Researcher: The target is phosphoglycerate kinase: MGLDMYACTVPAGTISKPVDFVDDITVMDKDECRESRECVQGLFYWRKCPDLHGWMEKLYREKGGRDQDFNCAPVQLTMEDIERLEADILSDSLPKTGGFFFGASDTEADKPMHLEFVAKAKAALDEGLEVYYDSWW

The starting design is a 77-residue minibinder: GDELFRLFREIVEDRREEYRERGVSEEVIDNYFSKALRLARIILWFNNSLEALRELDRKMSANLEREYERAMAALNQ

This is the structural model for those sequences.
């Protein structure tokens, strides 16, 4: 067990607010549904990158998120958010984050992976998709 | 795929009574049930395997137990 981290895309107009939007992205029955891959799709996966998770938690709290553990609590990533993340990656400014289940980040080794995510997120946002971060630990 | 997702949905449905017997409230069960189904689609997107679903099931059980313990601690305050 341990920290699993996901970025996902949804069609434009799906996410109604920056946090607390689980009802917007919950898989519905087939009759209403969005069980097709076109509704919610994977964009990027990380495991045990606690400094990135800490960055996402700061954003979540700035947006008014109140989940005690920041676990299964998605946060929307706008273009502005992704540009902030890119700047923080490039300046080695991700928060130092740890936890029993999280492992440890390697800032220099992780940087190419995080910039790859940034590029994929920007491309999805440029296509008009919406992007969010989620995690489970 | 779709077959693994349907299998996972059946596994989670069968576990509902198990969670009740462990003393987890329906509200908490329903909350984690919906979270697990939401994440199963995404997990299978990245790793289309029964092993990924078994790990998700283990995490759901651990999260349900943690929520139960937290609820019991709050009642003792």

Where do they meet?

Modeller: Binder helices 2 and 3 cover a surface around target Y6 and W136, bordered by the target's acidic D4, D69 and D134. All structures and binding effects here are inferred by computation, not observed. Each variant is made from, and compared with, the best design so far, called the template.

Researcher: What does K59L+R70Y do? In helix 3, K59 touches target M1, hydrogen-bonds to the backbone of target G2 and W136, and forms a salt bridge with target D4. R70 pairs with target D69.

Modeller: Predicted binding is reduced, and the binder cannot be placed reliably. Removing both positive charges probably weakens the match to the acidic border.

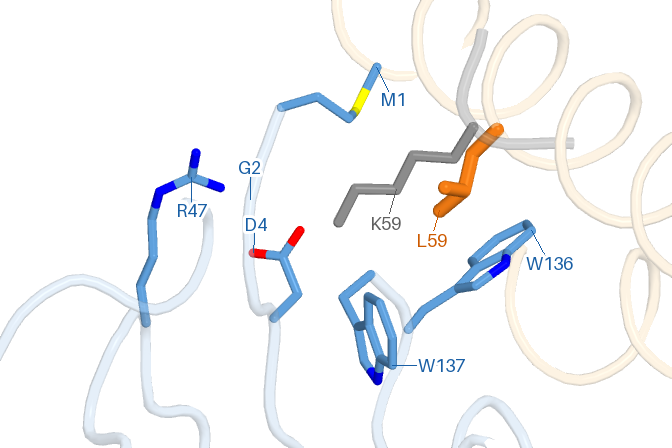
K59L near target G2, D4 and W136, with the old side chain gray, the new one orange and target residues blue. The close-ups each come from a single predicted structure, whose polar contacts are dashed; the text follows the consensus of the predictions, so the two can differ.

Researcher: And W45H? In helix 2, W45 rests against target Q41 and G42.

Modeller: Predicted affinity falls. Histidine only grazes target G42, and binder F46 loses contact with target Y6. The smaller, more polar ring seems to cover this strand poorly.

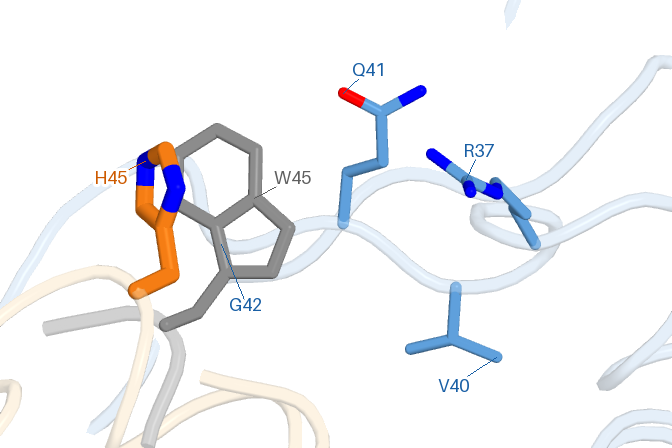
W45H beside target Q41 and G42.

Researcher: What about K35M+R38I, in helix 2? K35 touches target C72 and W136, while R38 lies against target V22 and I25 and pairs with target D134.

Modeller: Predicted binding is essentially unchanged, so the template stays. The binder shifts, bringing M35 onto target V22, I25 and T26, and I38 onto target D29 and V40. New packing may offset the lost salt bridge and the contacts that binder I42 and W45 give up.

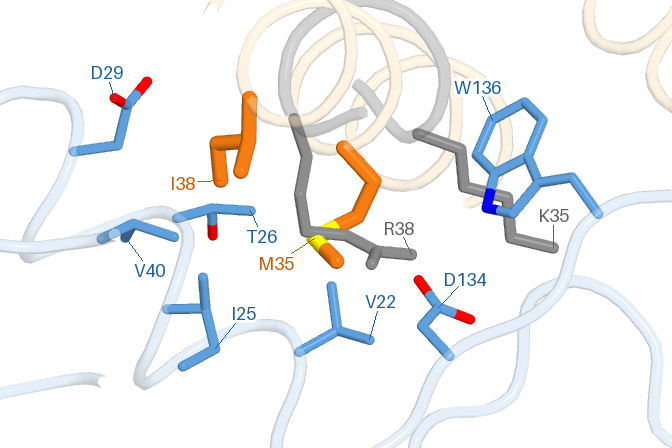
K35M+R38I among target V22, I25, T26 and D134.

Researcher: How does R66H fare? From helix 3, R66 hydrogen-bonds to the backbone of target W137.

Modeller: The mutation is computed to be unfavorable. Histidine makes no lasting contact, probably for lack of reach, and binder N63 also loses its bond to target W137.

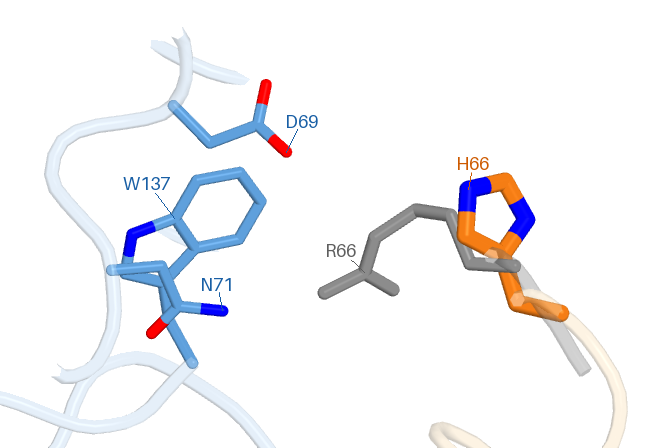
R66H near target D69, N71 and W137.

Researcher: And A36L+K59M? A36, in helix 2, touches target W136, and K59 engages target M1, G2, D4 and W136.

Modeller: The predicted effect is negative. The binder moves, leaving L36 without a stable partner. M59 lies against target M1, W136 and W137 but lacks lysine's salt bridge and hydrogen bonds. That again suggests the lysine matters, although neither of its replacements comes alone.

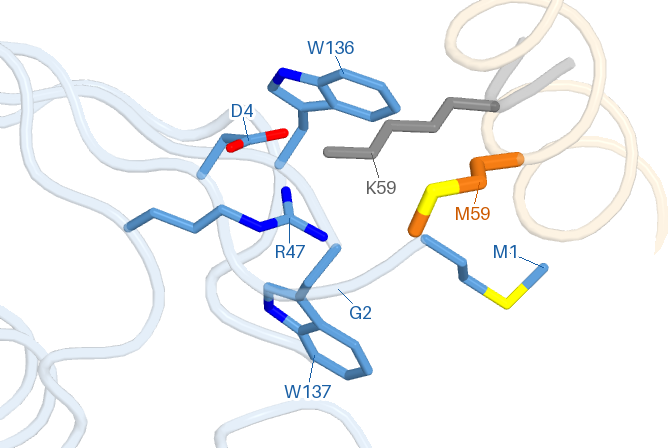
K59M beside target M1, D4 and W136.

Researcher: What happens with I42K+W45L? In helix 2, I42 sits against target Y6, C8 and V40, and W45 covers target Q41 and G42.

Modeller: Predicted affinity falls sharply, and no dependable bound arrangement emerges. Burying a charge in a hydrophobic patch and removing a broad ring could both contribute.

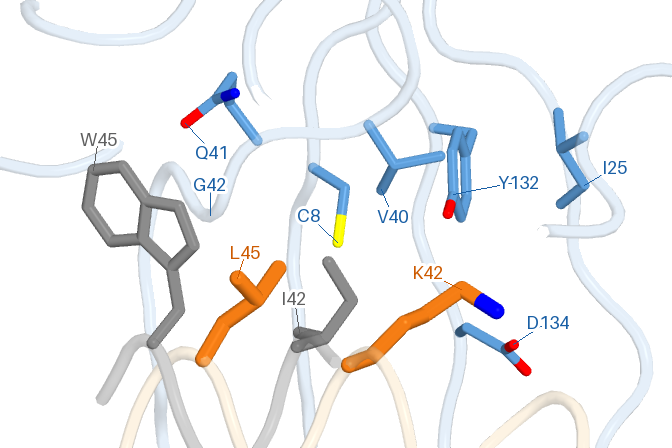
I42K+W45L near target C8, V40, Q41 and G42.

Researcher: What about R9Y, in helix 1? R9 has no persistent target contact.

Modeller: The predicted effect is neutral, and the mutation is not kept. Tyrosine reaches target K30, which also pairs with binder E10. Losses elsewhere, including binder L39's contact with target Y6, may cancel those gains.

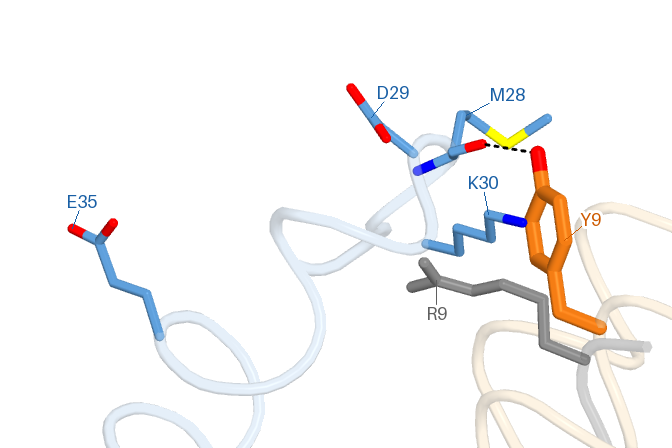
R9Y near target D29 and K30.

Researcher: And R41L? In helix 2, R41 just brushes target V27.

Modeller: Predicted binding is about the same, so arginine stays. Leucine nestles against target V27, C33 and R37, and binder D2 pairs with target R37, while binder K35 leaves target W136. Extra peripheral contact apparently adds little.

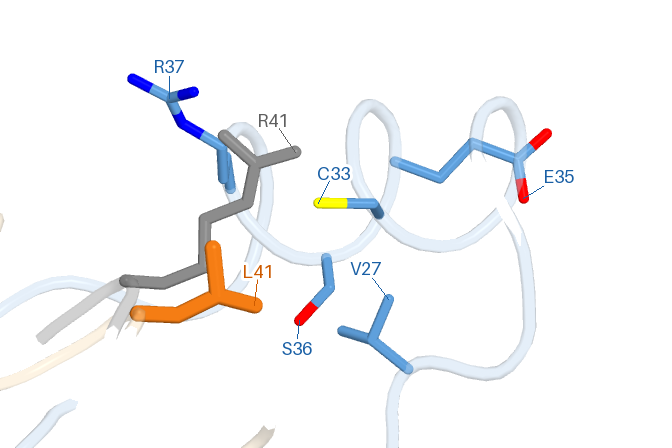
R41L among target V27, C33 and R37.

Researcher: How about Y32F+R38L? Y32, in helix 2, touches target W136, and R38 meets target V22, I25 and D134.

Modeller: Predicted affinity holds roughly level, leaving the starting design as template. F32 has no regular partner, and L38 touches target V22, I25 and Y132. A new salt bridge from binder K35 to target D67 may compensate for the one lost with target D134.

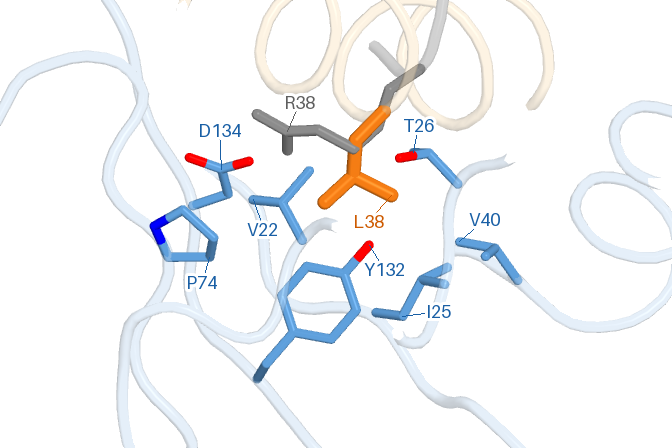
R38L beside target V22, I25, Y132 and D134.

Researcher: What does F46Y+R66E do? F46, in helix 2, contacts target Y6 and the target strand from G42 to Y45. R66 bonds to the backbone of target W137.

Modeller: The pair is computed to be unfavorable, and the binder's placement becomes uncertain. The added hydroxyl may be hard to bury, or glutamate may be repelled by target D69. Their effects cannot be separated.

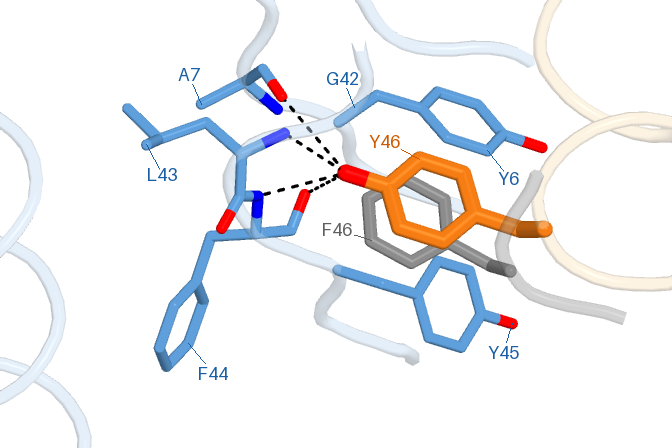
F46Y against target Y6, G42, F44 and Y45.

Researcher: And W45F+N63V? W45 lies on target Q41 and G42. N63, in helix 3, hydrogen-bonds to target N71 and the backbone of target W137.

Modeller: Predicted binding is reduced. F45 retains only target G42, and V63 merely skims target N71, W136 and W137. The likely cost is giving up ring area and hydrogen bonds for little new packing.

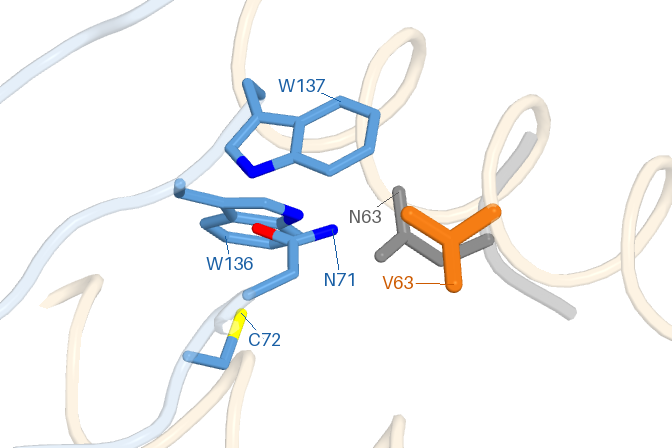
N63V near target N71, W136 and W137.

Researcher: What about L39M+I43V, in helix 2? Both original residues touch target Y6, and L39 also meets target W136.

Modeller: Predicted affinity rises, and this becomes the template. M39 keeps both aromatic partners and adds target C72 and D134, while V43 touches target Y6 and W136. Binder K35 loses target W136. Flexible methionine beside a smaller valine may fit this central surface more closely, though neither can be credited alone.

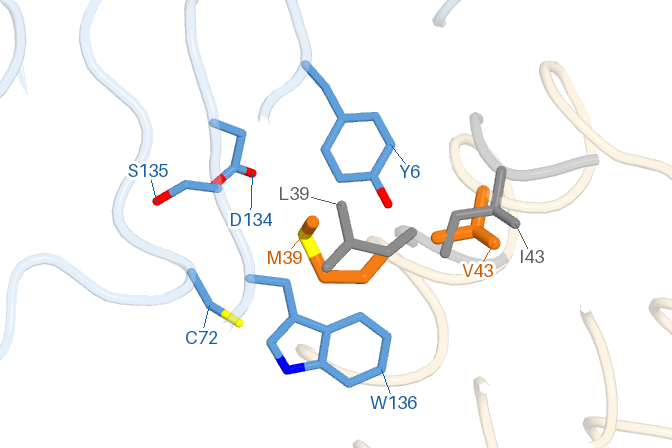
L39M+I43V among target Y6, C72, D134 and W136.

Researcher: How does N63Y+Y68R fare? N63 bonds to target N71 and W137, whereas Y68, also in helix 3, has no regular target partner.

Modeller: The predicted effect is negative. Neither new residue holds a contact, and binder M60 comes away from target W136. Tyrosine at 63 seems to sacrifice the hydrogen bonds without replacing them.

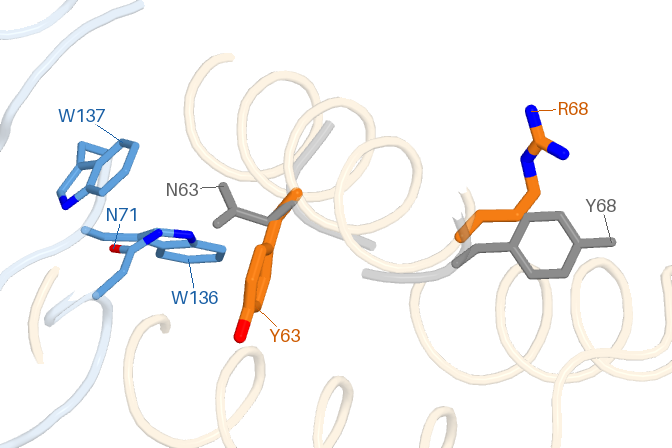
N63Y+Y68R with target N71, W136 and W137.

Researcher: And L56F? In helix 3, L56 leans on target W136.

Modeller: Predicted affinity falls. Phenylalanine still touches that tryptophan, but binder V43 loses target Y6 and binder K59 loses target M1. The larger ring may crowd its neighbors.

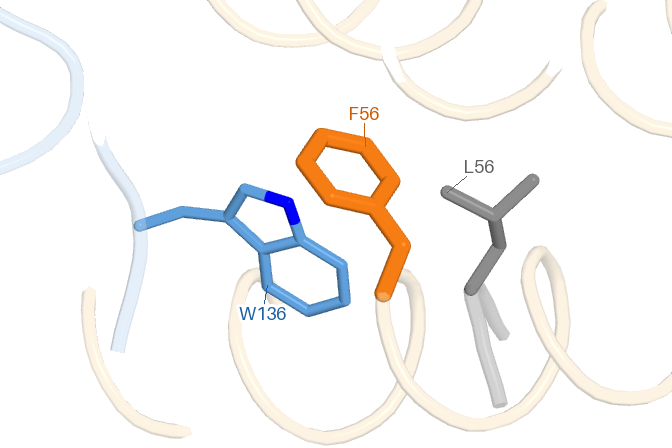
L56F beside target W136.

Researcher: What happens with F5Y+R38K? F5, in helix 1, makes no sustained target contact. In this template, R38 touches target V22 and I25, pairs with target D134 and bonds to the backbone of target C72.

Modeller: Predicted binding is improved, and both mutations join the template. K38 keeps the packing and salt bridge, while Y5 still has no steady partner. The contacts do not explain the gain.

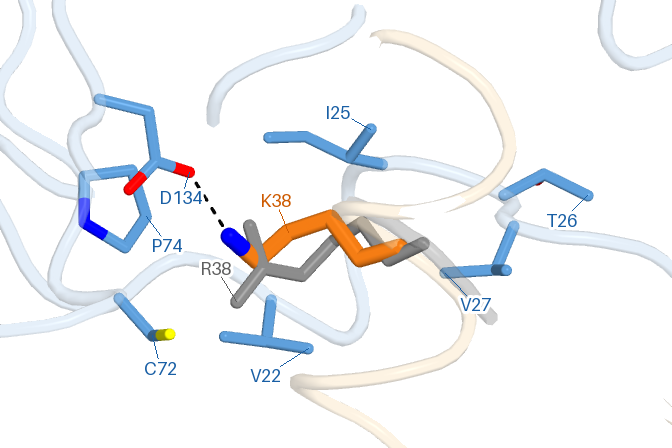
R38K among target V22, I25, C72 and D134.

Researcher: What about N63L? N63 still hydrogen-bonds to target N71 and W137.

Modeller: The mutation is computed to be favorable and is carried forward. Leucine trades those bonds for packing against target C72. Binder S34 gains hydrogen bonds to target D23 and T26, and binder L37 meets target T26, although some contacts go, including binder K59's bond to target W136. Leucine may fit where valine is too short and tyrosine too bulky, but both of those come with second mutations.

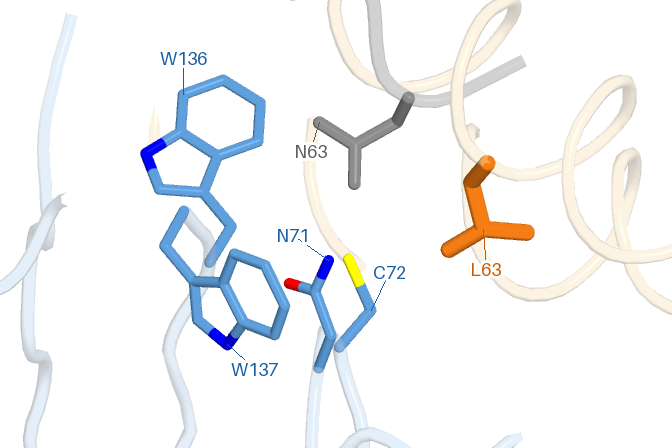
N63L near target N71, C72 and W137.

Researcher: And F46R? F46 now rests on target Y6, G42, F44 and Y45.

Modeller: Predicted binding is greatly reduced. Arginine retains only target Y45, and binder S34 and L37 lose target T26. A charged, flexible chain is probably a poor substitute for a nonpolar ring on this aromatic patch.

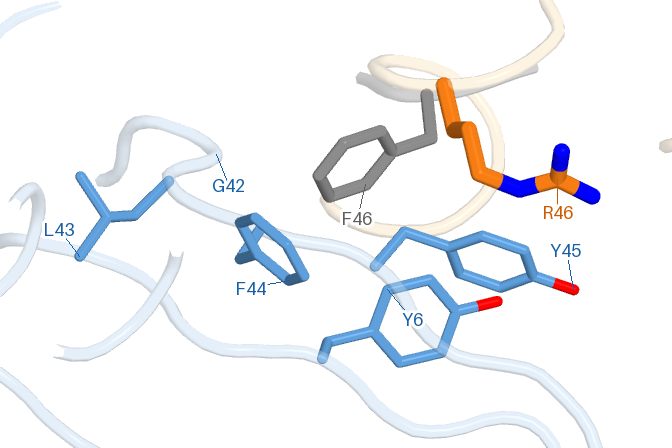
F46R beside target Y6, G42, F44 and Y45.

Researcher: Which design is best overall?

Modeller: The one carrying F5Y+R38K+L39M+I43V+N63L: GDELYRLFREIVEDRREEYRERGVSEEVIDNYFSKALKMARIVLWFNNSLEALRELDRKMSALLEREYERAMAALNQ

Its predicted binding is greatly improved over the start, and its interface is modelled with confidence.

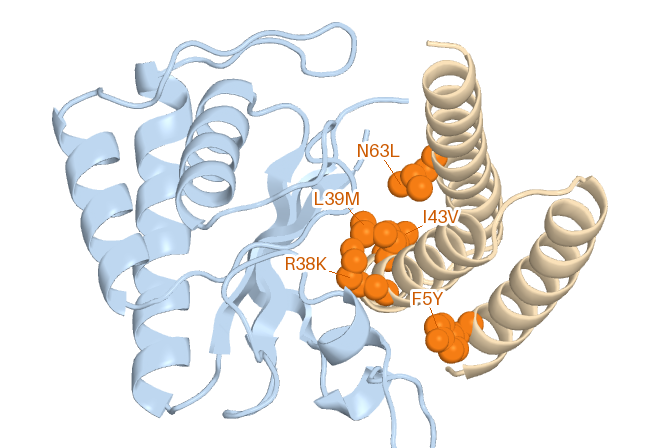
The final complex, with the target pale blue, the binder pale orange and side chains that differ from the start as orange spheres.

Researcher: So what does this target want from a binder?

Modeller: The predictions favor a closely fitted hydrophobic center over target Y6, C72 and W136. On the binder, that means methionine at 39 together with valine at 43, isoleucine at 42, and leucines at 56 and 63. Along the target strand from Q41 to Y45, they favor tryptophan at binder position 45 and phenylalanine at 46.

Around that center, they favor long, positive side chains: binder K38, K59, R66 and R70 face target D134, D4 and D69, though position 38 tolerates hydrophobic residues in paired mutations. They argue against charge at 42 or 46, smaller side chains at 45, extra bulk at 56, and removing positive charge from 59, 66 or 70, with the evidence for 42, 59 and 70 coming only from pairs. Added peripheral packing at 9 or 41 brings no clear predicted benefit.